Nanobody mutations against the methyltransferase RsmD

The target is 16S rRNA (guanine(966)-N(2))-methyltransferase RsmD from Bacteroidota.

Target sequence: MRIISGQFRGKKINAPSNLPVRPTTDFAKEALFNVLNNHYDFDEISILDLFSGIGSISLEFASRGSKRIVSVDQDAGCVKFLSEMIQSMNLGEVNSIVRNDVFQFLNRNSFGNFEVIFADPPFVFEQTDYDKIIQLVKENDWLKPEGELVLEHSSHIQFDEHPHLLQTRKYGNVHFSFFDFES

Starting nanobody, numbered sequentially along the chain: QVQLQESGGGLVQTGGSLRLSCKASGRTSGLLIMAWSRQAPGKQREFVASIDLSFGDAYYSGSVKGRFTVSRDNAKETVYLQMNDLKPEDSAVYYCAATETPILGIDPDTYAYWGRGTQVTVSS

Predicted complex (target, then binder):
Amino acid sequence: MRIISGQFRGKKINAPSNLPVRPTTDFAKEALFNVLNNHYDFDEISILDLFSGIGSISLEFASRGSKRIVSVDQDAGCVKFLSEMIQSMNLGEVNSIVRNDVFQFLNRNSFGNFEVIFADPPFVFEQTDYDKIIQLVKENDWLKPEGELVLEHSSHIQFDEHPHLLQTRKYGNVHFSFFDFES
Amino acid sequence: QVQLQESGGGLVQTGGSLRLSCKASGRTSGLLIMAWSRQAPGKQREFVASIDLSFGDAYYSGSVKGRFTVSRDNAKETVYLQMNDLKPEDSAVYYCAATETPILGIDPDTYAYWGRGTQVTVSS
């Protein structure tokens, strides 16, 4: 797994094999960032990365010039690994980490808002868990005006009738569903 | 090589307020996060709050959320803890801590530097 574009293009993210991570393919990550690049200038947005794992998404935003990134994950090994990557890449003033359960984190209203919130929940999560993430992001005002929530999910999770769904982009079994709350 | 000096502790009545300060000095340019912890007699040290020095993002323990506010003044290399609606169970020595790791969560092993503490006593 590697950083695709920006300041750190080509840098490999080589996590220890004992970490509980599901790697997003380089193809799916590139496709996601092509969609986001049509919506945003990366150096003008703040990012909240939920279930950040080893930081593949967080570090990609940082590499593309995003200036404020908050990564949330409960796994101590993933948090330690990402912290070491951030320090080695001199990104400490750009990317910070919160070690917490994402649902507990989202119930806390102590951070500012974000233009992009990305979530790649554990594969064991069901539809109700995804619906809860959407609910907490909306109810606790995590998203800036004109901002978007992006959920990564498999094909068995569906949002087709969700009132806040903007679009779903499908790349094999990797789906990205986009939401806003301007209505 | 980083020194932390707390100040602002004292005696206050239940329901009152205090503002603690922590001044960082020495080789401070690498610091990313500063935090407050507290220790009551016979208890373990517990996390209170932390703040990201770049953005001012703050993280609180559940016991103080809504009553305490952490803030920073980077030009003075100082962080503050505003404590409102104080209760007897808030009585403790309050310690400032700092780290060069970018982690805001409750992990005491991430803090490389500690102050000597300032006493807060809340009377009924």

All structures here are computed, and every verdict on binding is a prediction from the modelled interface, not a measurement.

Candidate 1. T101S and P102I, made in CDR3 of the starting template, give a far poorer predicted binder. In the template, T101 touches target Q87, while P102 rests against helix residues S83, I86 and Q87 and hydrogen-bonds, backbone to backbone, with target strand residue I97. The mutant has no reliable pose. Proline's ring may hold the loop in shape for this pairing, though the two mutations cannot be separated.

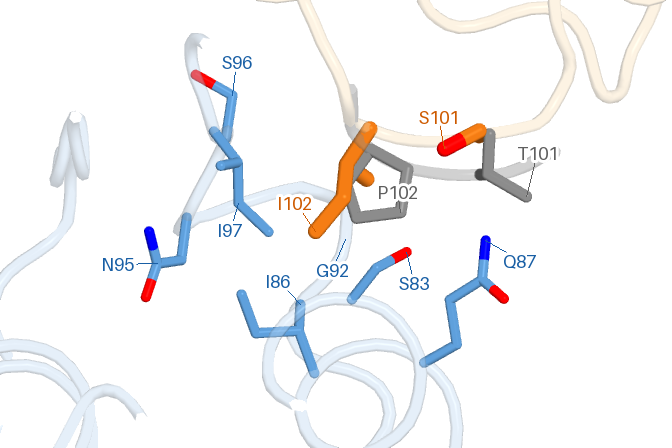
P102I and T101S near target S83, I86, Q87 and I97, with old side chains gray, new ones orange and target residues blue. Throughout, dashed lines are the polar contacts of just the one model drawn; a bond that most other predictions lack is treated as absent in the text.

Candidate 2. With S54D and A58M in CDR2 and P102Y in CDR3, the design ranks far worse. Template S54 lies against target E93, and A58 only grazes target S110 and F111. The model cannot place the mutant with confidence. An acid beside E93 and a bulky ring at the proline's site are both plausible causes.

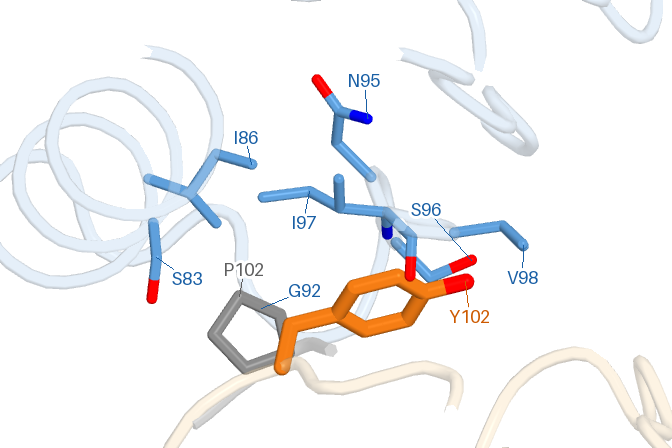
P102Y laid onto the template's pose, near target S83, I86 and I97.

Candidate 3. F55P, L104D and G105R are together predicted to bind much worse. F55 in CDR2 spreads its ring across target K67, R68, E93 and V94. In CDR3, L104 pairs its backbone with target I97 and leans on V98 and F111, while G105 skims target I97 through R99. No dependable pose remains, perhaps because two hydrophobic contacts are given up and an arginine arrives near target R99.

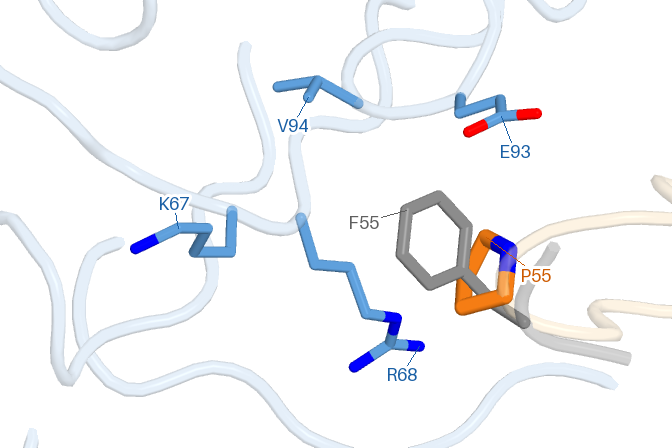
F55P laid onto the template's pose, beside target K67, R68, E93 and V94.

Candidate 4. E100R in CDR3 ranks better. E100 hydrogen-bonded to target Q87 through its backbone, whereas R100 hardly reaches that residue, and binder D52 also loses its hydrogen bond to target S96. These contacts do not account for the gain. E100R is carried forward in the new template.

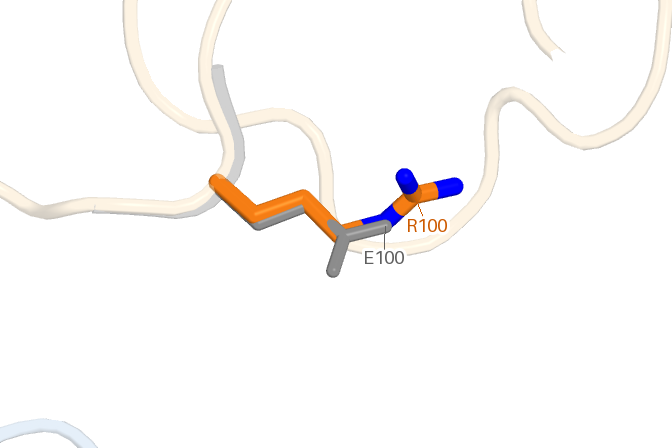
E100R, with no target residue close enough to be drawn.

Candidate 5. R100E with Y111R, both in CDR3, is a much poorer predicted binder. Binder R100 only brushed target Q87 and binder Y111 had no lasting target contact, yet the mutant has no trustworthy pose. Since R100E simply restores the starting residue, suspicion falls on Y111R, which may act indirectly through the loop's shape.

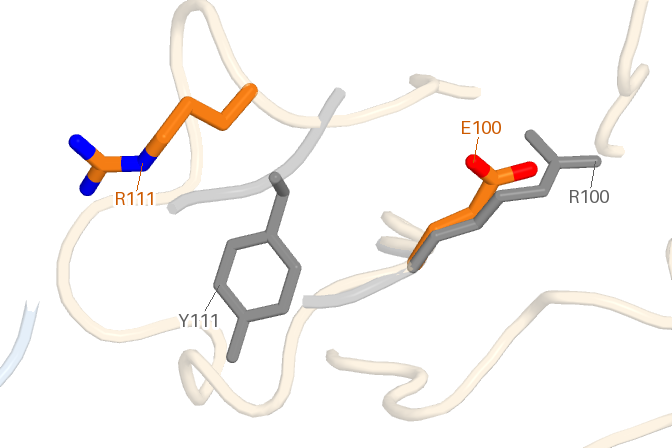
Y111R and R100E laid onto the template's pose, with no target residue near enough to show.

Candidate 6. The CDR2 pair F55S and Y59Q ranks far below the template. F55 covered its patch from target K67 to V94, and Y59 lay against target V98 while hydrogen-bonding to N100. With both rings replaced, the binding position becomes uncertain. The smaller polar side chains probably cannot cover the same surface, but neither loss is tested alone.

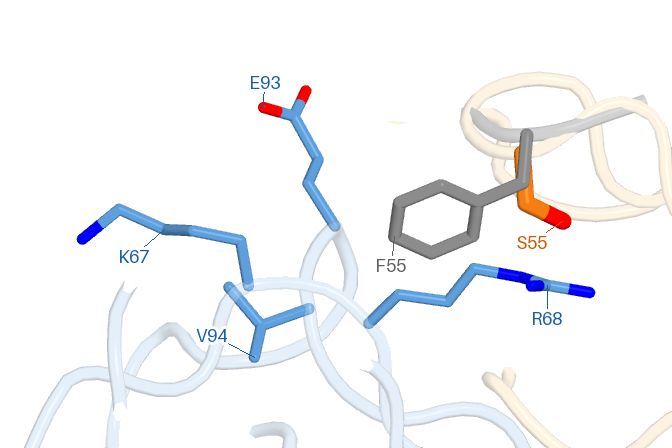
F55S laid onto the template's pose, next to target K67, R68, E93 and V94.

Candidate 7. S54D on its own is predicted to bind far worse. Like the serine, D54 touches target E93, but it now brings two negative charges close together, and neighbouring F55 loses contact with target K67. Repulsion is the likely cause, and this mutation could have been enough to account for candidate 2.

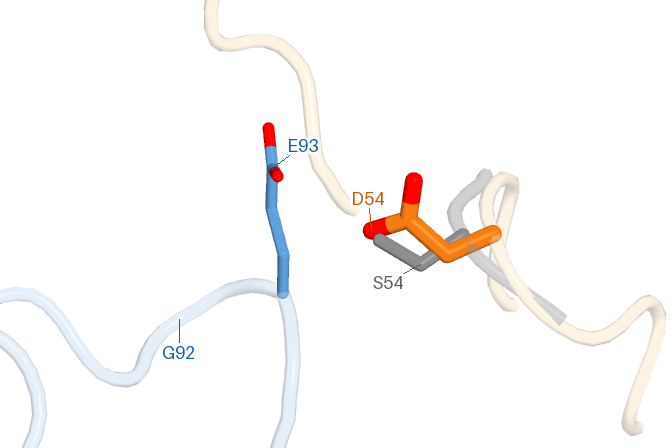
S54D beside target G92 and E93.

Candidate 8. S54R combined with F55I ranks worse. R54 touches target E93 but forms no salt bridge with it. I55 keeps target R68 and V94 while losing K67 and E93, and Y59 picks up target F111. The branched side chain covers less than the flat ring did, which may explain the decline, although the arginine could also contribute.

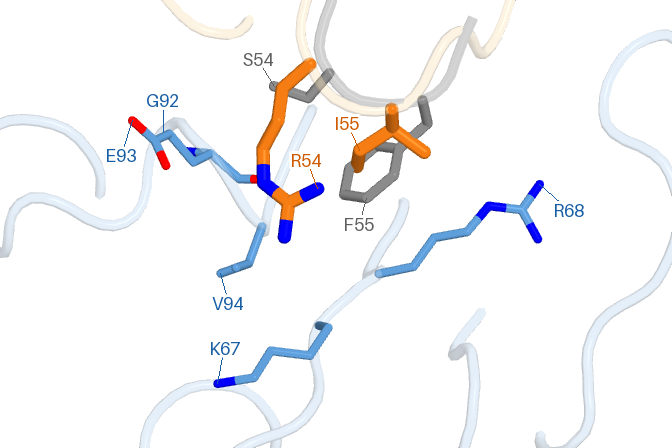
F55I and S54R near target K67, R68, E93 and V94.

Candidate 9. L32H in CDR1, A58L and P102Q yield a far poorer predicted binder. H32 still meets target G92, and L58 retains the backbone hydrogen bond to target S110. Q102 keeps target I86 and the pairing with I97, but trades S83 and Q87 for G92 and S96. Y59 gains target F111 and L104 a backbone bond to target R99, while S54 loses target E93 and F55 loses K67. A weaker hold on the helix may matter, but no single mutation can be blamed.

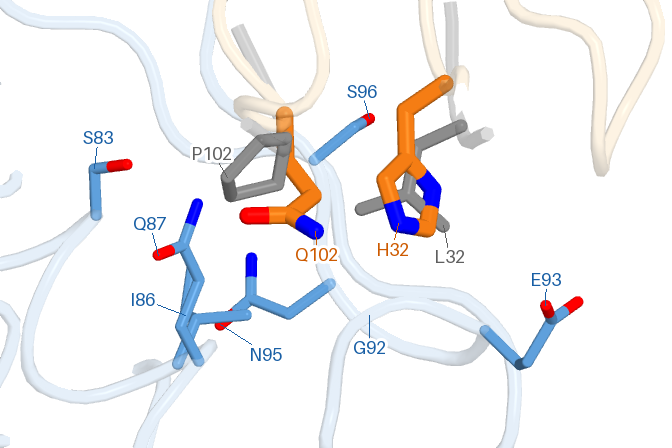
P102Q and L32H among target S83, I86, Q87, G92 and S96.

Candidate 10. R100K plus L104F ranks about level with the template. K100 stays as marginal to target Q87 as the arginine was. F104 preserves the backbone bond to target I97 and the contacts with V98 and F111, adding S96, while Y59 loses target V98. The larger ring seems to fit without net benefit, and neither mutation is kept.

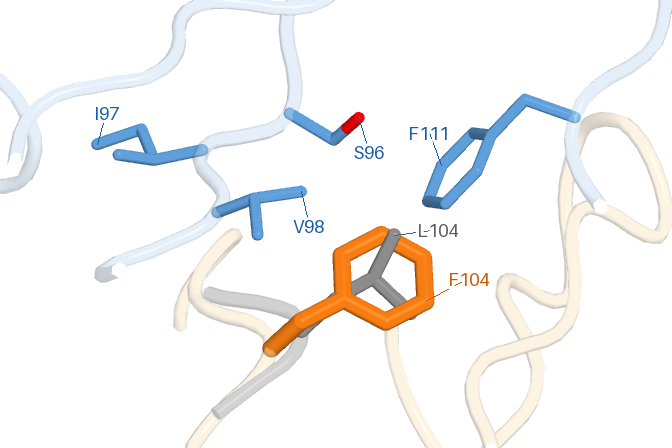
L104F beside target S96, I97, V98 and F111.

Candidate 11. D52I in CDR2, together with Y111P, is a better predicted binder. D52 scarcely touched target S96, whereas I52 sits against it. P111, like the tyrosine, makes no sustained target contact. S54 gains a hydrogen bond to the backbone of target E93 and Y59 reaches target F111, though F55 slips off E93. Replacing an underused charge with a hydrophobic side chain may help, but the credit belongs to the pair, and both join the template.

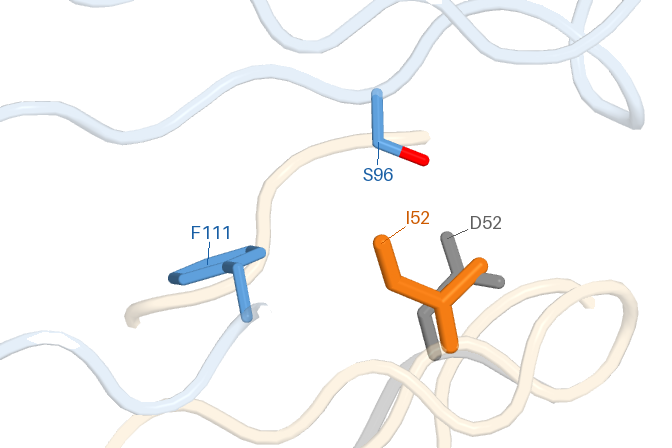
D52I near target S96 and F111.

Candidate 12. T99S, T101V and G105P, all in CDR3, are predicted to bind better. Binder position 99 stays clear of the target, V101 grazes target S83 and Q87 as the threonine did, and P105 newly brushes target R99. The clearer change is in L104, which adds a backbone hydrogen bond with target R99 while giving up V98 and F111. P102 also loses target S83. The mutations may together settle the loop along the target strand, and all three enter the template.

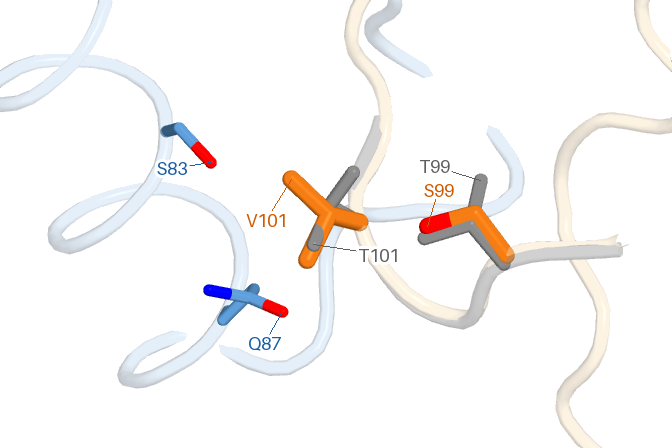
T101V and T99S, with target S83 and Q87.

Candidate 13. L32Y with A58L ranks much worse. L32 touched target G92 and E93, but Y32 keeps only G92. L58 loses the backbone hydrogen bond to target S110 and merely skims S110 and F111. R100, P102 and L104 regain contacts with target Q87, S83 and V98, respectively. However, F55 loses target K67, Y59 loses V98, and L104 loses its backbone bond with R99. The added bulk may shift the whole binder, with either mutation possibly responsible.

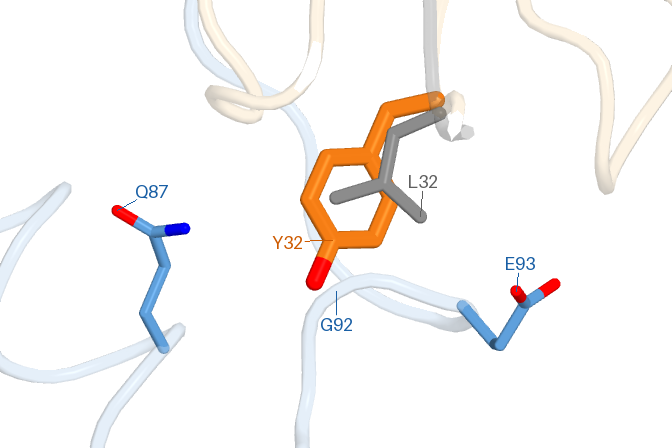
L32Y near target Q87, G92 and E93.

Candidate 14. S54A leaves predicted binding essentially unchanged. Alanine still touches target E93 but cannot make the serine's hydrogen bond to its backbone. That bond therefore appears dispensable, and being small and uncharged seems to be enough here. The template keeps S54.

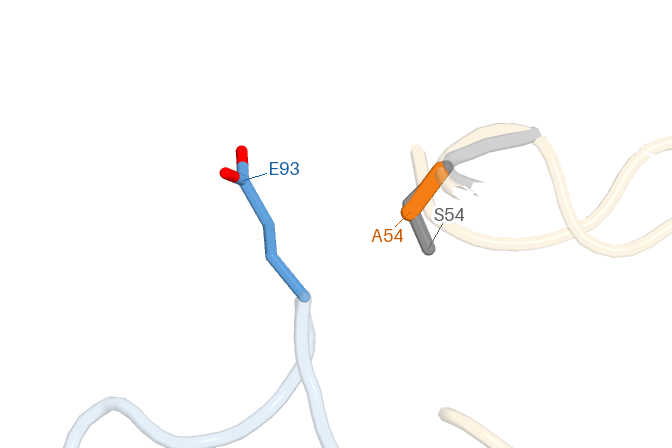
S54A next to target E93.

Candidate 15. L104I ranks about the same as the template. I104 maintains the backbone hydrogen bonds with target I97 and R99 and adds contact with V98, while F55 loses target K67. As with the phenylalanine earlier, the backbone pairing appears to matter more than the exact hydrophobic shape. L104 stays.

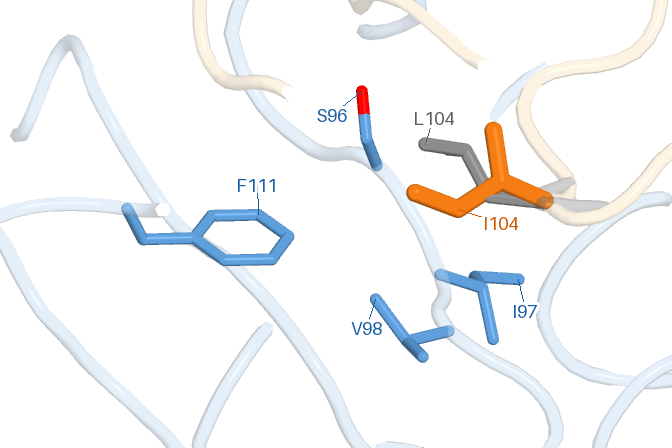
L104I alongside target S96, I97, V98 and F111.

The best design overall is candidate 12, which carries D52I, T99S, E100R, T101V, G105P and Y111P. It is predicted to bind far better than the starting nanobody, and its interface is modelled with confidence.

Final sequence: QVQLQESGGGLVQTGGSLRLSCKASGRTSGLLIMAWSRQAPGKQREFVASIILSFGDAYYSGSVKGRFTVSRDNAKETVYLQMNDLKPEDSAVYYCAASRVPILPIDPDTPAYWGRGTQVTVSS

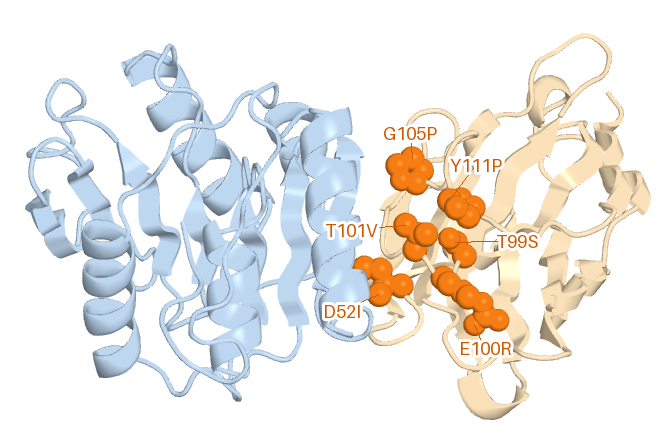
The final complex, with the target pale blue, the binder pale orange and side chains that differ from the start as orange spheres.

On this target, the predictions favor a CDR3 that pairs its backbone with the strand at target I97 and R99. Binder P102 and I103 fit against the adjacent helix, and position 104 accepts leucine, isoleucine or, in the one pairing tried, phenylalanine. Binder D107 adds a salt bridge to target R99. Nearby, a basic residue at binder position 100 and the combination of S99, V101 and P105 are favored despite little direct contact.

In CDR2, the predictions favor aromatic F55 over target K67, R68, E93 and V94, and Y59 against target V98 and F111 with a hydrogen bond to N100. Position 54 suits a small neutral residue, and hydrophobic I52, introduced with P111, suits target S96. Binder D57 forms a salt bridge with target R68, while the backbones of A58 and Y60 bond to target S110 and R108. These last contacts, like those of I103 and D107, have no isolated test.

The clearest thing to avoid is an acid at binder position 54, beside target E93. Every candidate that replaces binder P102 or F55, enlarges L32 and A58, or carries L104D, Y59Q or Y111R is also predicted to bind worse, although each of those changes comes with other mutations.